User: The target is an acyl carrier protein from Nocardiopsis.

Target sequence: MTDSVDGVSELRAWLIEEVARRTATDPRRVDPALPFSALGLTSRGAAELTGALEVHMGRPVPTLLAWQYPSIDTLARHLVTGAHPAAAAGPAPAAGAPAEEPFRR

Starting binder: QSRPPLSRRARRKFKELIRLIKKVESGKLPIFEQLSPAGKETFRWFAATLREDAEEDGLEPEYDA

Advisor: Every structure and binding effect described here is computed, not measured.

User: The first trial edits the binder with F14->L + L17->Q + L50->A. In helix 1, F14 touches target S43, R44 and A47, and L17 touches target S43 and W67. L50 only grazes target S43. What happens?

Advisor: Predicted binding is about the same, so the starting design remains the incumbent. L14 loses target R44, while Q17 gives up target W67 and hydrogen-bonds to target S43. That bond may offset the lost hydrophobic contact.

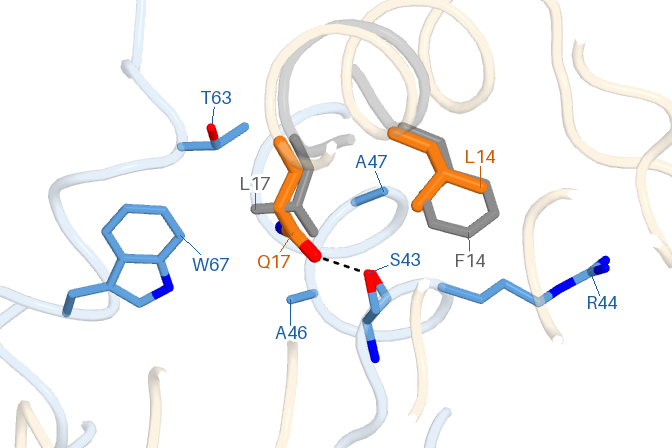
L17->Q and F14->L near target S43, R44, A47 and W67, with old side chains gray, new ones orange and target residues blue. Only one of the repeated predictions is pictured each time, with dashes for its possible hydrogen bonds; the description keeps to bonds found in a majority of the models.

User: What about L20->F + F43->Y + F46->M? All three touch target W67, and F46, in helix 2, also reaches target T42, S43, A46 and A66.

Advisor: The modelled interaction hardly changes, and the incumbent stays. F20 and Y43 keep target W67, with F20 adding L64. M46 retains only target S43 and A46, suggesting that the ring is dispensable.

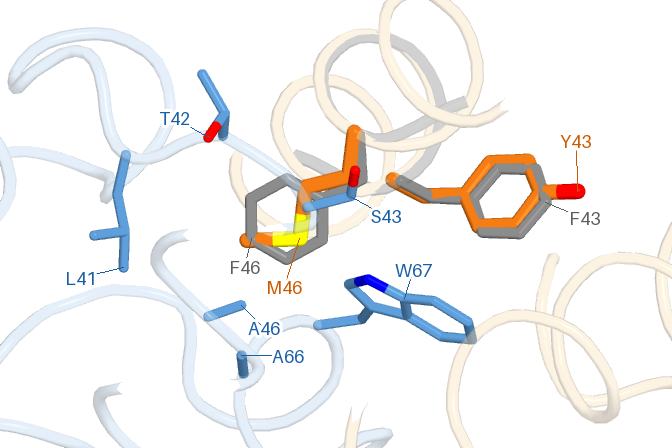
F46->M and F43->Y beside target S43, A46 and W67.

User: Next is P4->E + R12->Y + L17->S. P4's backbone hydrogen-bonds to target R44, R12 brushes target E54, and L17 lies against target S43 and W67.

Advisor: This is predicted to bind worse and is dropped. E4 keeps the backbone bond, but Y12 has no steady partner and S17 loses both of leucine's contacts. Serine may be too small to fill that space.

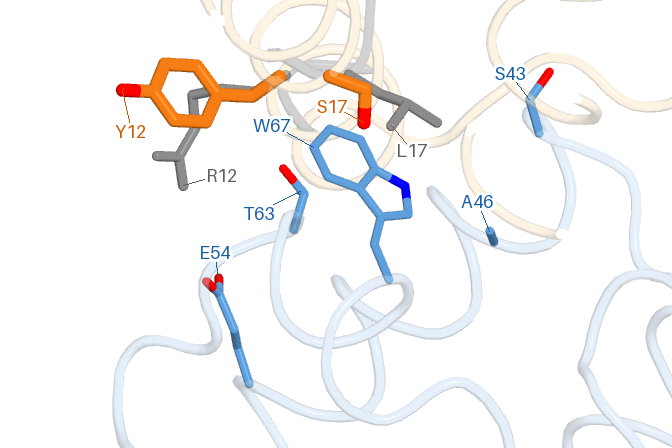
L17->S and R12->Y with target S43, E54 and W67.

User: And P4->G + F14->L + E41->M? P4 and F14 both meet target R44, and E41 rests on target S37.

Advisor: Predicted binding holds level, leaving the incumbent in place. G4 keeps the bond to target R44, which needs only backbone. L14 still covers target S43 and A47, and M41 scarcely reaches target S37, apparently at little cost.

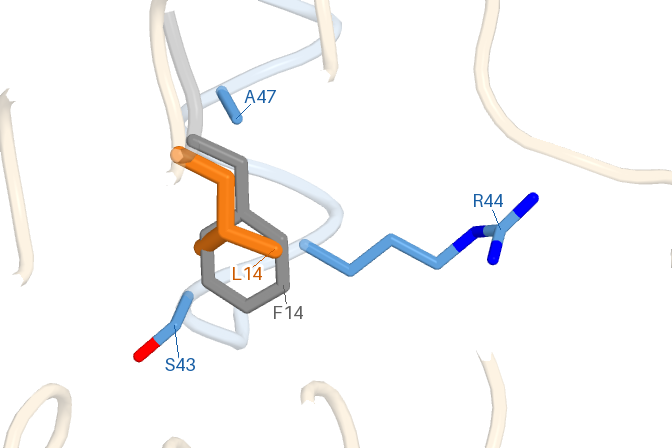
F14->L beside target S43, R44 and A47.

User: Consider L6->I + K13->E + D53->L. L6 touches target R44 and E48. K13 forms a salt bridge with target E54 and a hydrogen bond to the target's V61 backbone. D53 hydrogen-bonds to target T42 and S43.

Advisor: The modelled interaction gets far weaker, and the edits are discarded. No reliable pose emerges, so the new contacts are unknown. Plausibly, E13 repels target E54 and leucine cannot replace D53's hydrogen bonds.

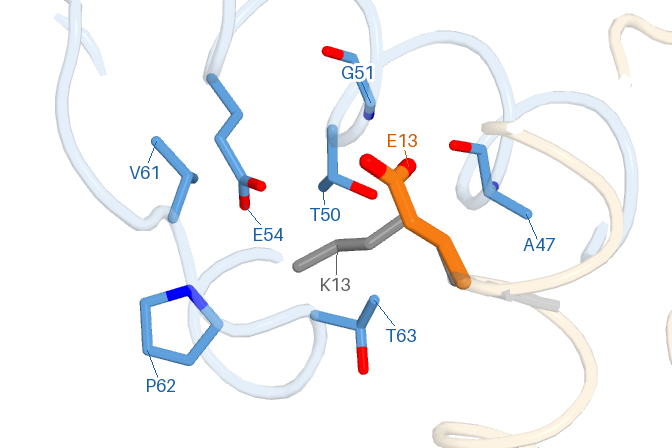
K13->E laid onto the earlier design's pose, near target E54, V61 and T63.

User: How about A10->M + L17->V + D53->A? A10 touches target E48, L17 target S43 and W67, and D53 target T42, S43 and R44.

Advisor: It is predicted to bind much worse and is rejected. M10 keeps target E48, V17 trades target S43 for T63, and A53 makes no hydrogen bonds. Losing that polar anchor is a likely cause, though binder I21 and I31 also slip off target W67.

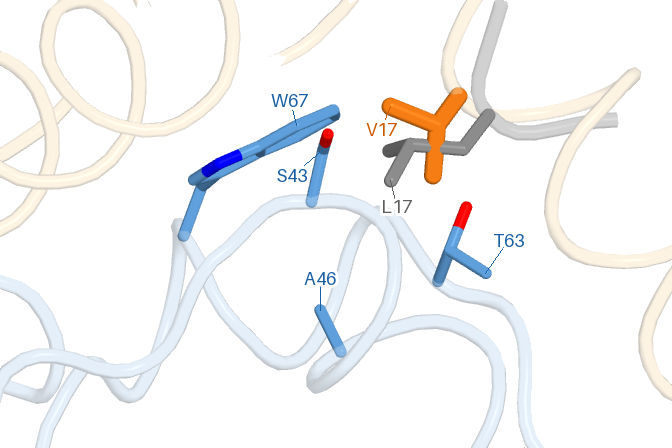
L17->V with target S43, T63 and W67.

User: Then comes A10->M + F46->Y + L50->D. A10 meets target E48, F46 spans the target patch from T42 to W67, and L50 skims target S43.

Advisor: Predicted binding falls sharply, so nothing carries forward. M10 adds target A52, Y46 loses target A66, and D50 remains marginal. These small shifts do not explain the drop, though methionine at 10 has now accompanied two large losses.

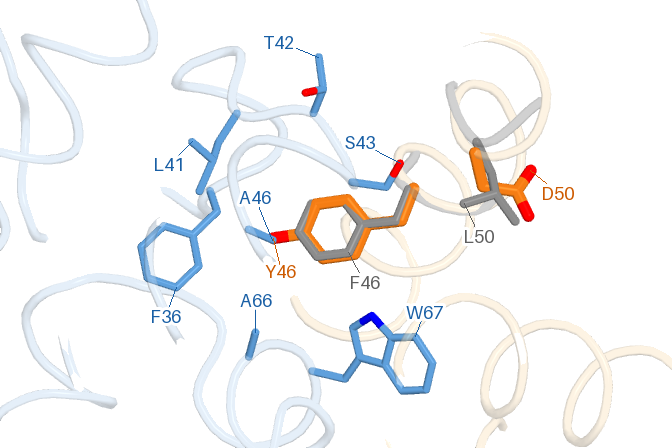
F46->Y and L50->D near target T42, S43, A66 and W67.

User: What of L6->H + R9->K + I31->W + F43->W? L6 touches target R44 and E48, R9 pairs with target E54, and I31 and F43 flank target W67.

Advisor: The modelled interaction gets weaker, and the incumbent stands. H6 hydrogen-bonds to target E48, K9 keeps the salt bridge, and both tryptophans reach target W67. However, binder P4 loses target R44 and binder K13 loses target T63, perhaps because bulkier side chains disturb the fit.

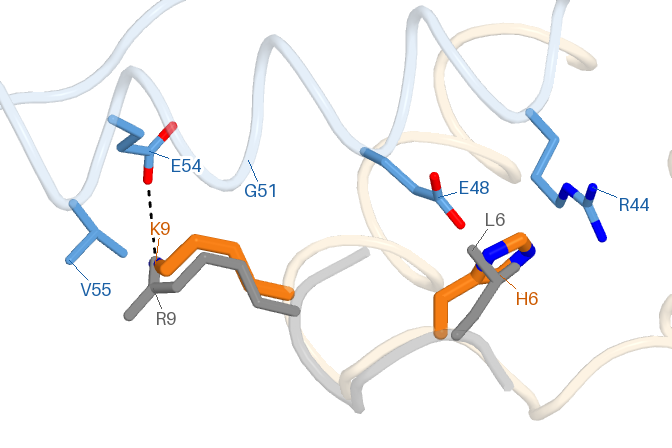
R9->K and L6->H with target R44, E48 and E54.

User: Take R9->Q + R12->K + L35->P + S36->G. R9 touches target G51 and V55 besides pairing with E54, and the loop residue L35 touches target W67 and Q68. R12 and S36 graze target E54 and P70, respectively.

Advisor: This one is predicted to bind worse and is set aside. Q9 reduces the salt bridge to a hydrogen bond, and the other new residues have no steady contact. Both the lost charge pair and the lost cover on target W67 could matter.

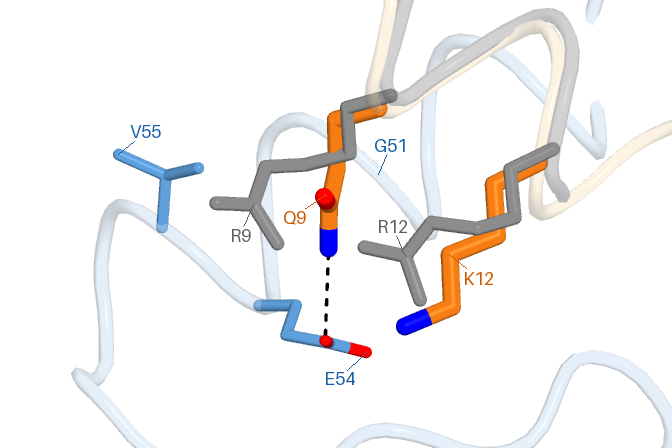
R9->Q and R12->K near target G51, E54 and V55.

User: And F14->L + W45->N + T49->Q? F14 touches target S43, R44 and A47. W45 rests on target S37 and bonds to the target's L41 backbone, while T49 bonds to its S43 backbone.

Advisor: Predicted binding weakens, so the incumbent stays. L14 touches only target A47, N45 loses the L41 bond, and Q49 keeps its bond and adds target T42. Since F14->L was tolerated earlier, the helix 2 edits are likelier causes.

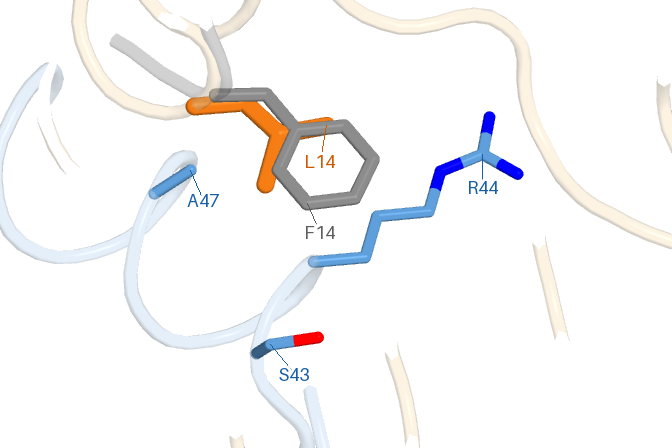
F14->L near target S43, R44 and A47, with the old binder laid onto the new pose.

User: What does P37->E + W45->H + F46->Q do? P37 has no steady contact, W45 meets target S37 and L41, and F46 covers target T42, S43, A46, A66 and W67.

Advisor: The modelled interaction is essentially unchanged, as is the incumbent. E37 stays free, H45 keeps only target S37, and Q46 touches target S43 and hydrogen-bonds to W67. Position 46 seems to accept polar residues, and the bond to target L41 looks optional.

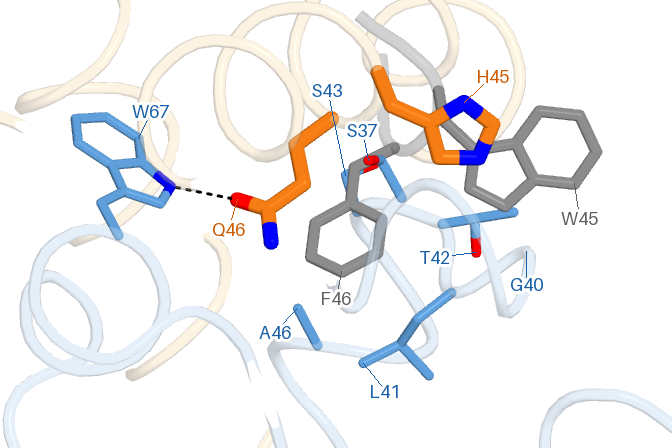
F46->Q and W45->H with target S37, L41, S43 and W67.

User: Now L35->W + G39->I + D53->E. L35 touches target W67 and Q68, G39 grazes target W67 and P70, and D53 bonds to target T42 and S43.

Advisor: It is predicted to bind far worse, without a trustworthy pose, and is dropped. The larger residues at 35 and 39 may crowd target W67, and glutamate may overshoot aspartate's partners despite having the same charge.

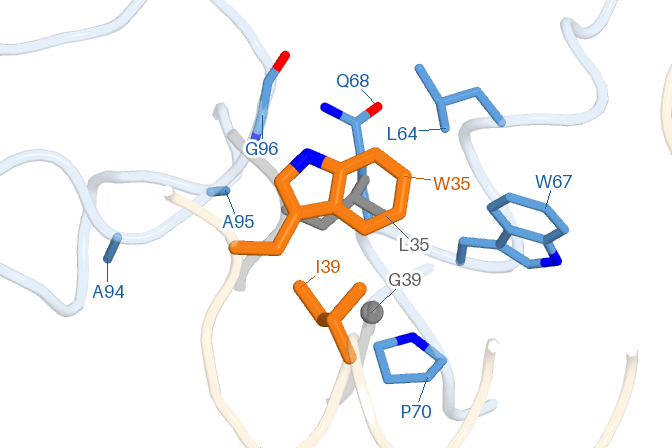
L35->W and G39->I near target W67, Q68 and P70.

User: How does F14->M + E16->R + L20->F + L35->Y fare? F14 touches target S43, R44 and A47, E16 touches target T63, and L20 and L35 touch target W67.

Advisor: The modelled interaction gets much weaker, and the edits go no further. M14, F20 and Y35 keep their predecessors' partners, but R16 leaves target T63, as does binder K13. F20 was tolerated before, so the charge reversal or bulk at 35 is more suspect.

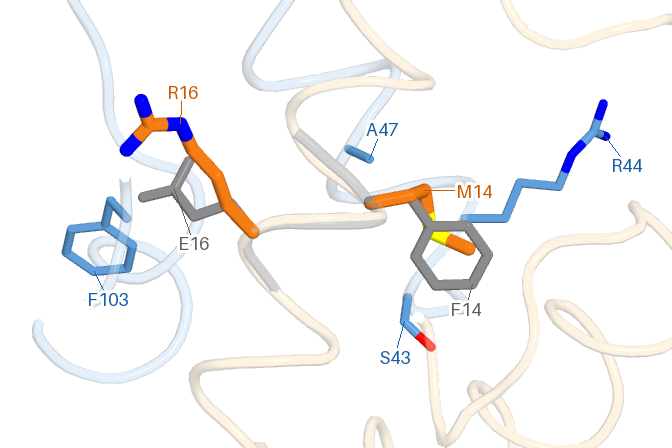
F14->M and E16->R with target S43, R44 and A47, the old binder laid onto the new pose.

User: What about L20->A + A38->V + F43->Y + F46->Y? A38 sits against target P35 and P70, and the others touch target W67.

Advisor: Predicted binding declines, and the incumbent holds. Most contacts persist, but Y46 loses target A66 and binder I31 shifts from target W67 to Q68. The contacts leave the cause unclear, although both trials with Y46 have lost ground.

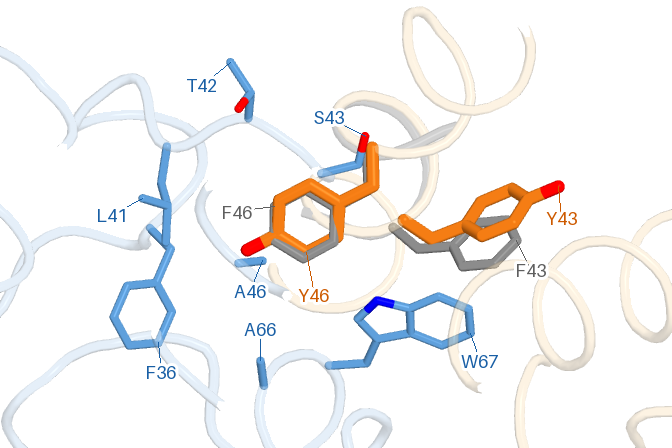
F46->Y and F43->Y beside target A46, A66 and W67.

User: Next is F14->L + Q34->S + T42->N + D64->N. F14 touches target S43, R44 and A47, and binder T42 touches target W67. Q34 and D64 have no steady partners.

Advisor: This is predicted to bind better and becomes the incumbent, with all four edits. L14 keeps target S43 and A47, while S34 and N64 stay free. N42 hydrogen-bonds to the target backbone at F36, S37, A66 and P70. Its amide can both donate and accept bonds, making it the likeliest contributor, though it is not tested alone.

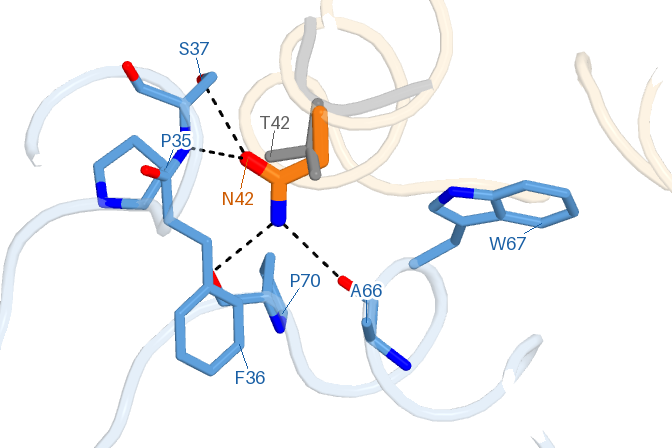
T42->N among target F36, S37, A66 and P70.

User: On that design, what does L6->W + K13->H + F43->Y do? L6 touches target R44 and E48, K13 binds target E54 and V61, and F43 touches target W67.

Advisor: The modelled interaction gets far weaker, so the incumbent stays. Y43 keeps its contact, but W6 moves to target A52, and binder R3 and P4 release target R44. H13 hydrogen-bonds to target E54 and T63 but loses the salt bridge and the V61 bond, probably lacking lysine's reach and charge.

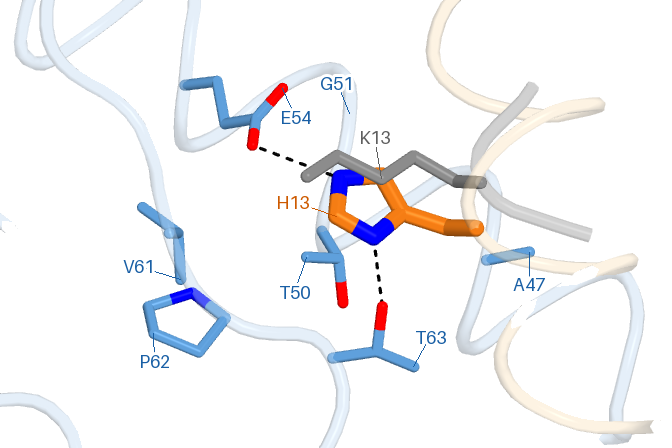
K13->H with target E54, V61 and T63.

User: And L17->Q + L35->M + A38->V + N42->Q? L17 and L35 touch target W67, A38 touches target P35 and P70, and N42 bonds to the nearby target backbone.

Advisor: It is predicted to bind much worse and is rejected. Q17, M35 and V38 keep or extend their contacts, while Q42 loses the bonds to the target's P70 backbone and S37 side chain. Glutamine may be too long here, and valine could add crowding.

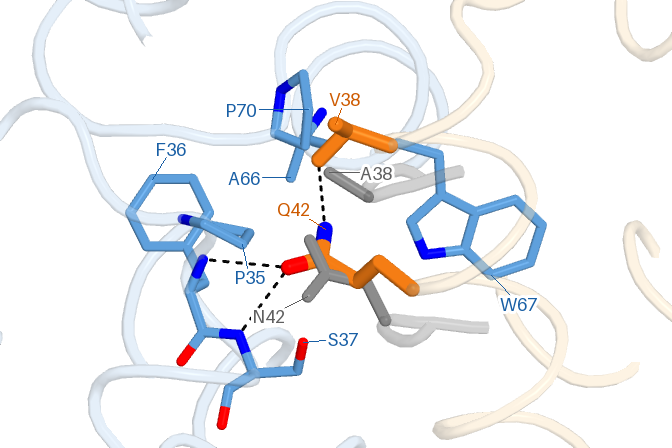
N42->Q and A38->V near target P35, S37, A66 and P70.

User: Consider F46->T + D57->N + P61->A. F46 touches target T42, S43, A46 and W67, D57 forms a salt bridge with target R44, and P61 has no steady contact.

Advisor: The modelled interaction gets stronger, and this becomes the incumbent. T46 touches only target S43, N57 hydrogen-bonds to target R44, and A61 stays free. The contacts do not explain the gain, but a smaller residue at 46 might let the helices settle better, as binder L17 now reaches target T63.

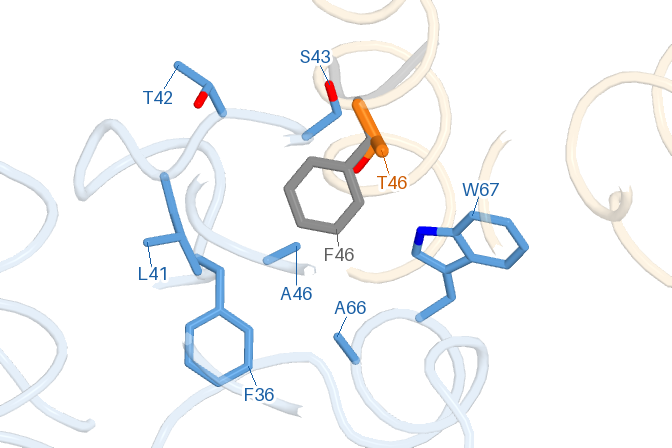
F46->T near target T42, S43, A46 and W67.

User: What about S2->P + W45->Y + E60->L? W45 meets target S37 and the L41 backbone, while S2 and E60 have no steady partners.

Advisor: This is predicted to bind better, and all three edits carry forward. Y45 gives up the hydrogen bond but lies along target S37, G40, L41 and T42. That broader fit may help, though the non-contacting P2 and L60 could contribute. Binder N57 loses its bond to target R44.

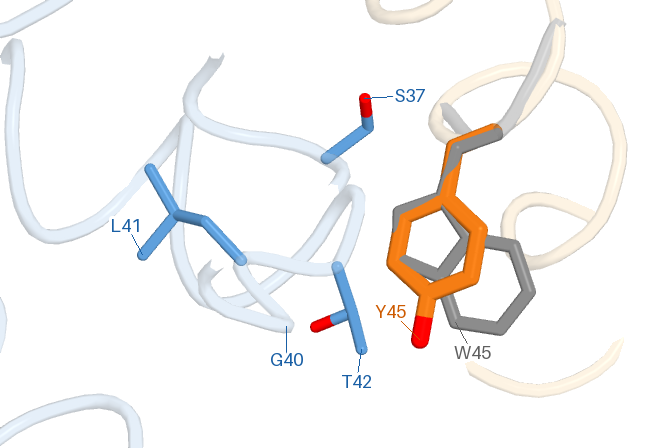
W45->Y along target S37, G40, L41 and T42.

User: Which design is best overall, and what does this target want?

Advisor: The best is that latest incumbent, predicted to bind far better than the start, with a confidently modelled interface.

Final binder: QPRPPLSRRARRKLKELIRLIKKVESGKLPIFESLSPAGKENFRYTAATLREDAEENGLLAEYNA

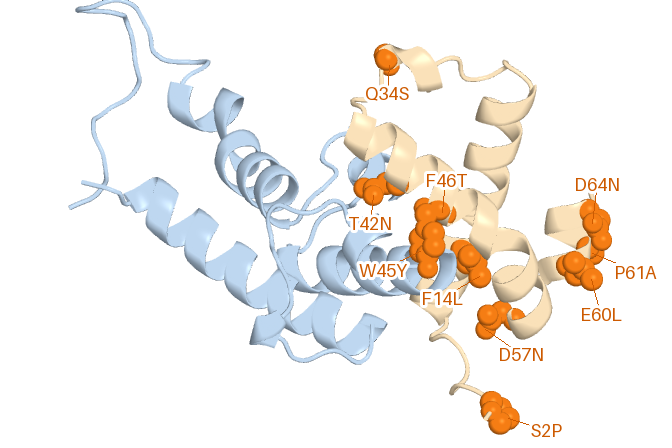
The final complex, with the target pale blue, the binder pale orange and side chains that differ from the start as orange spheres.

Because the edits came in groups, each preference is an inference. On binder helix 1, the predictions favor positive R9 and K13 facing target E54, E16 beside target T63, and a small residue at 10. Around target W67, they favor hydrophobic cover from binder L17, L20, I21, I31, L35 and F43.

On helix 2, they favor asparagine at 42 to bond with the target backbone, tyrosine at 45 along the target's G40 to T42 loop, and aspartate at 53 beside target S43 and R44. Position 46 can be small and polar, and leucine suffices at 14.

The predictions argue against replacing binder L6, K13, L35 or D53, reversing the charge at 16, enlarging 10, 38 or 39, lengthening N42, and placing tyrosine at 46.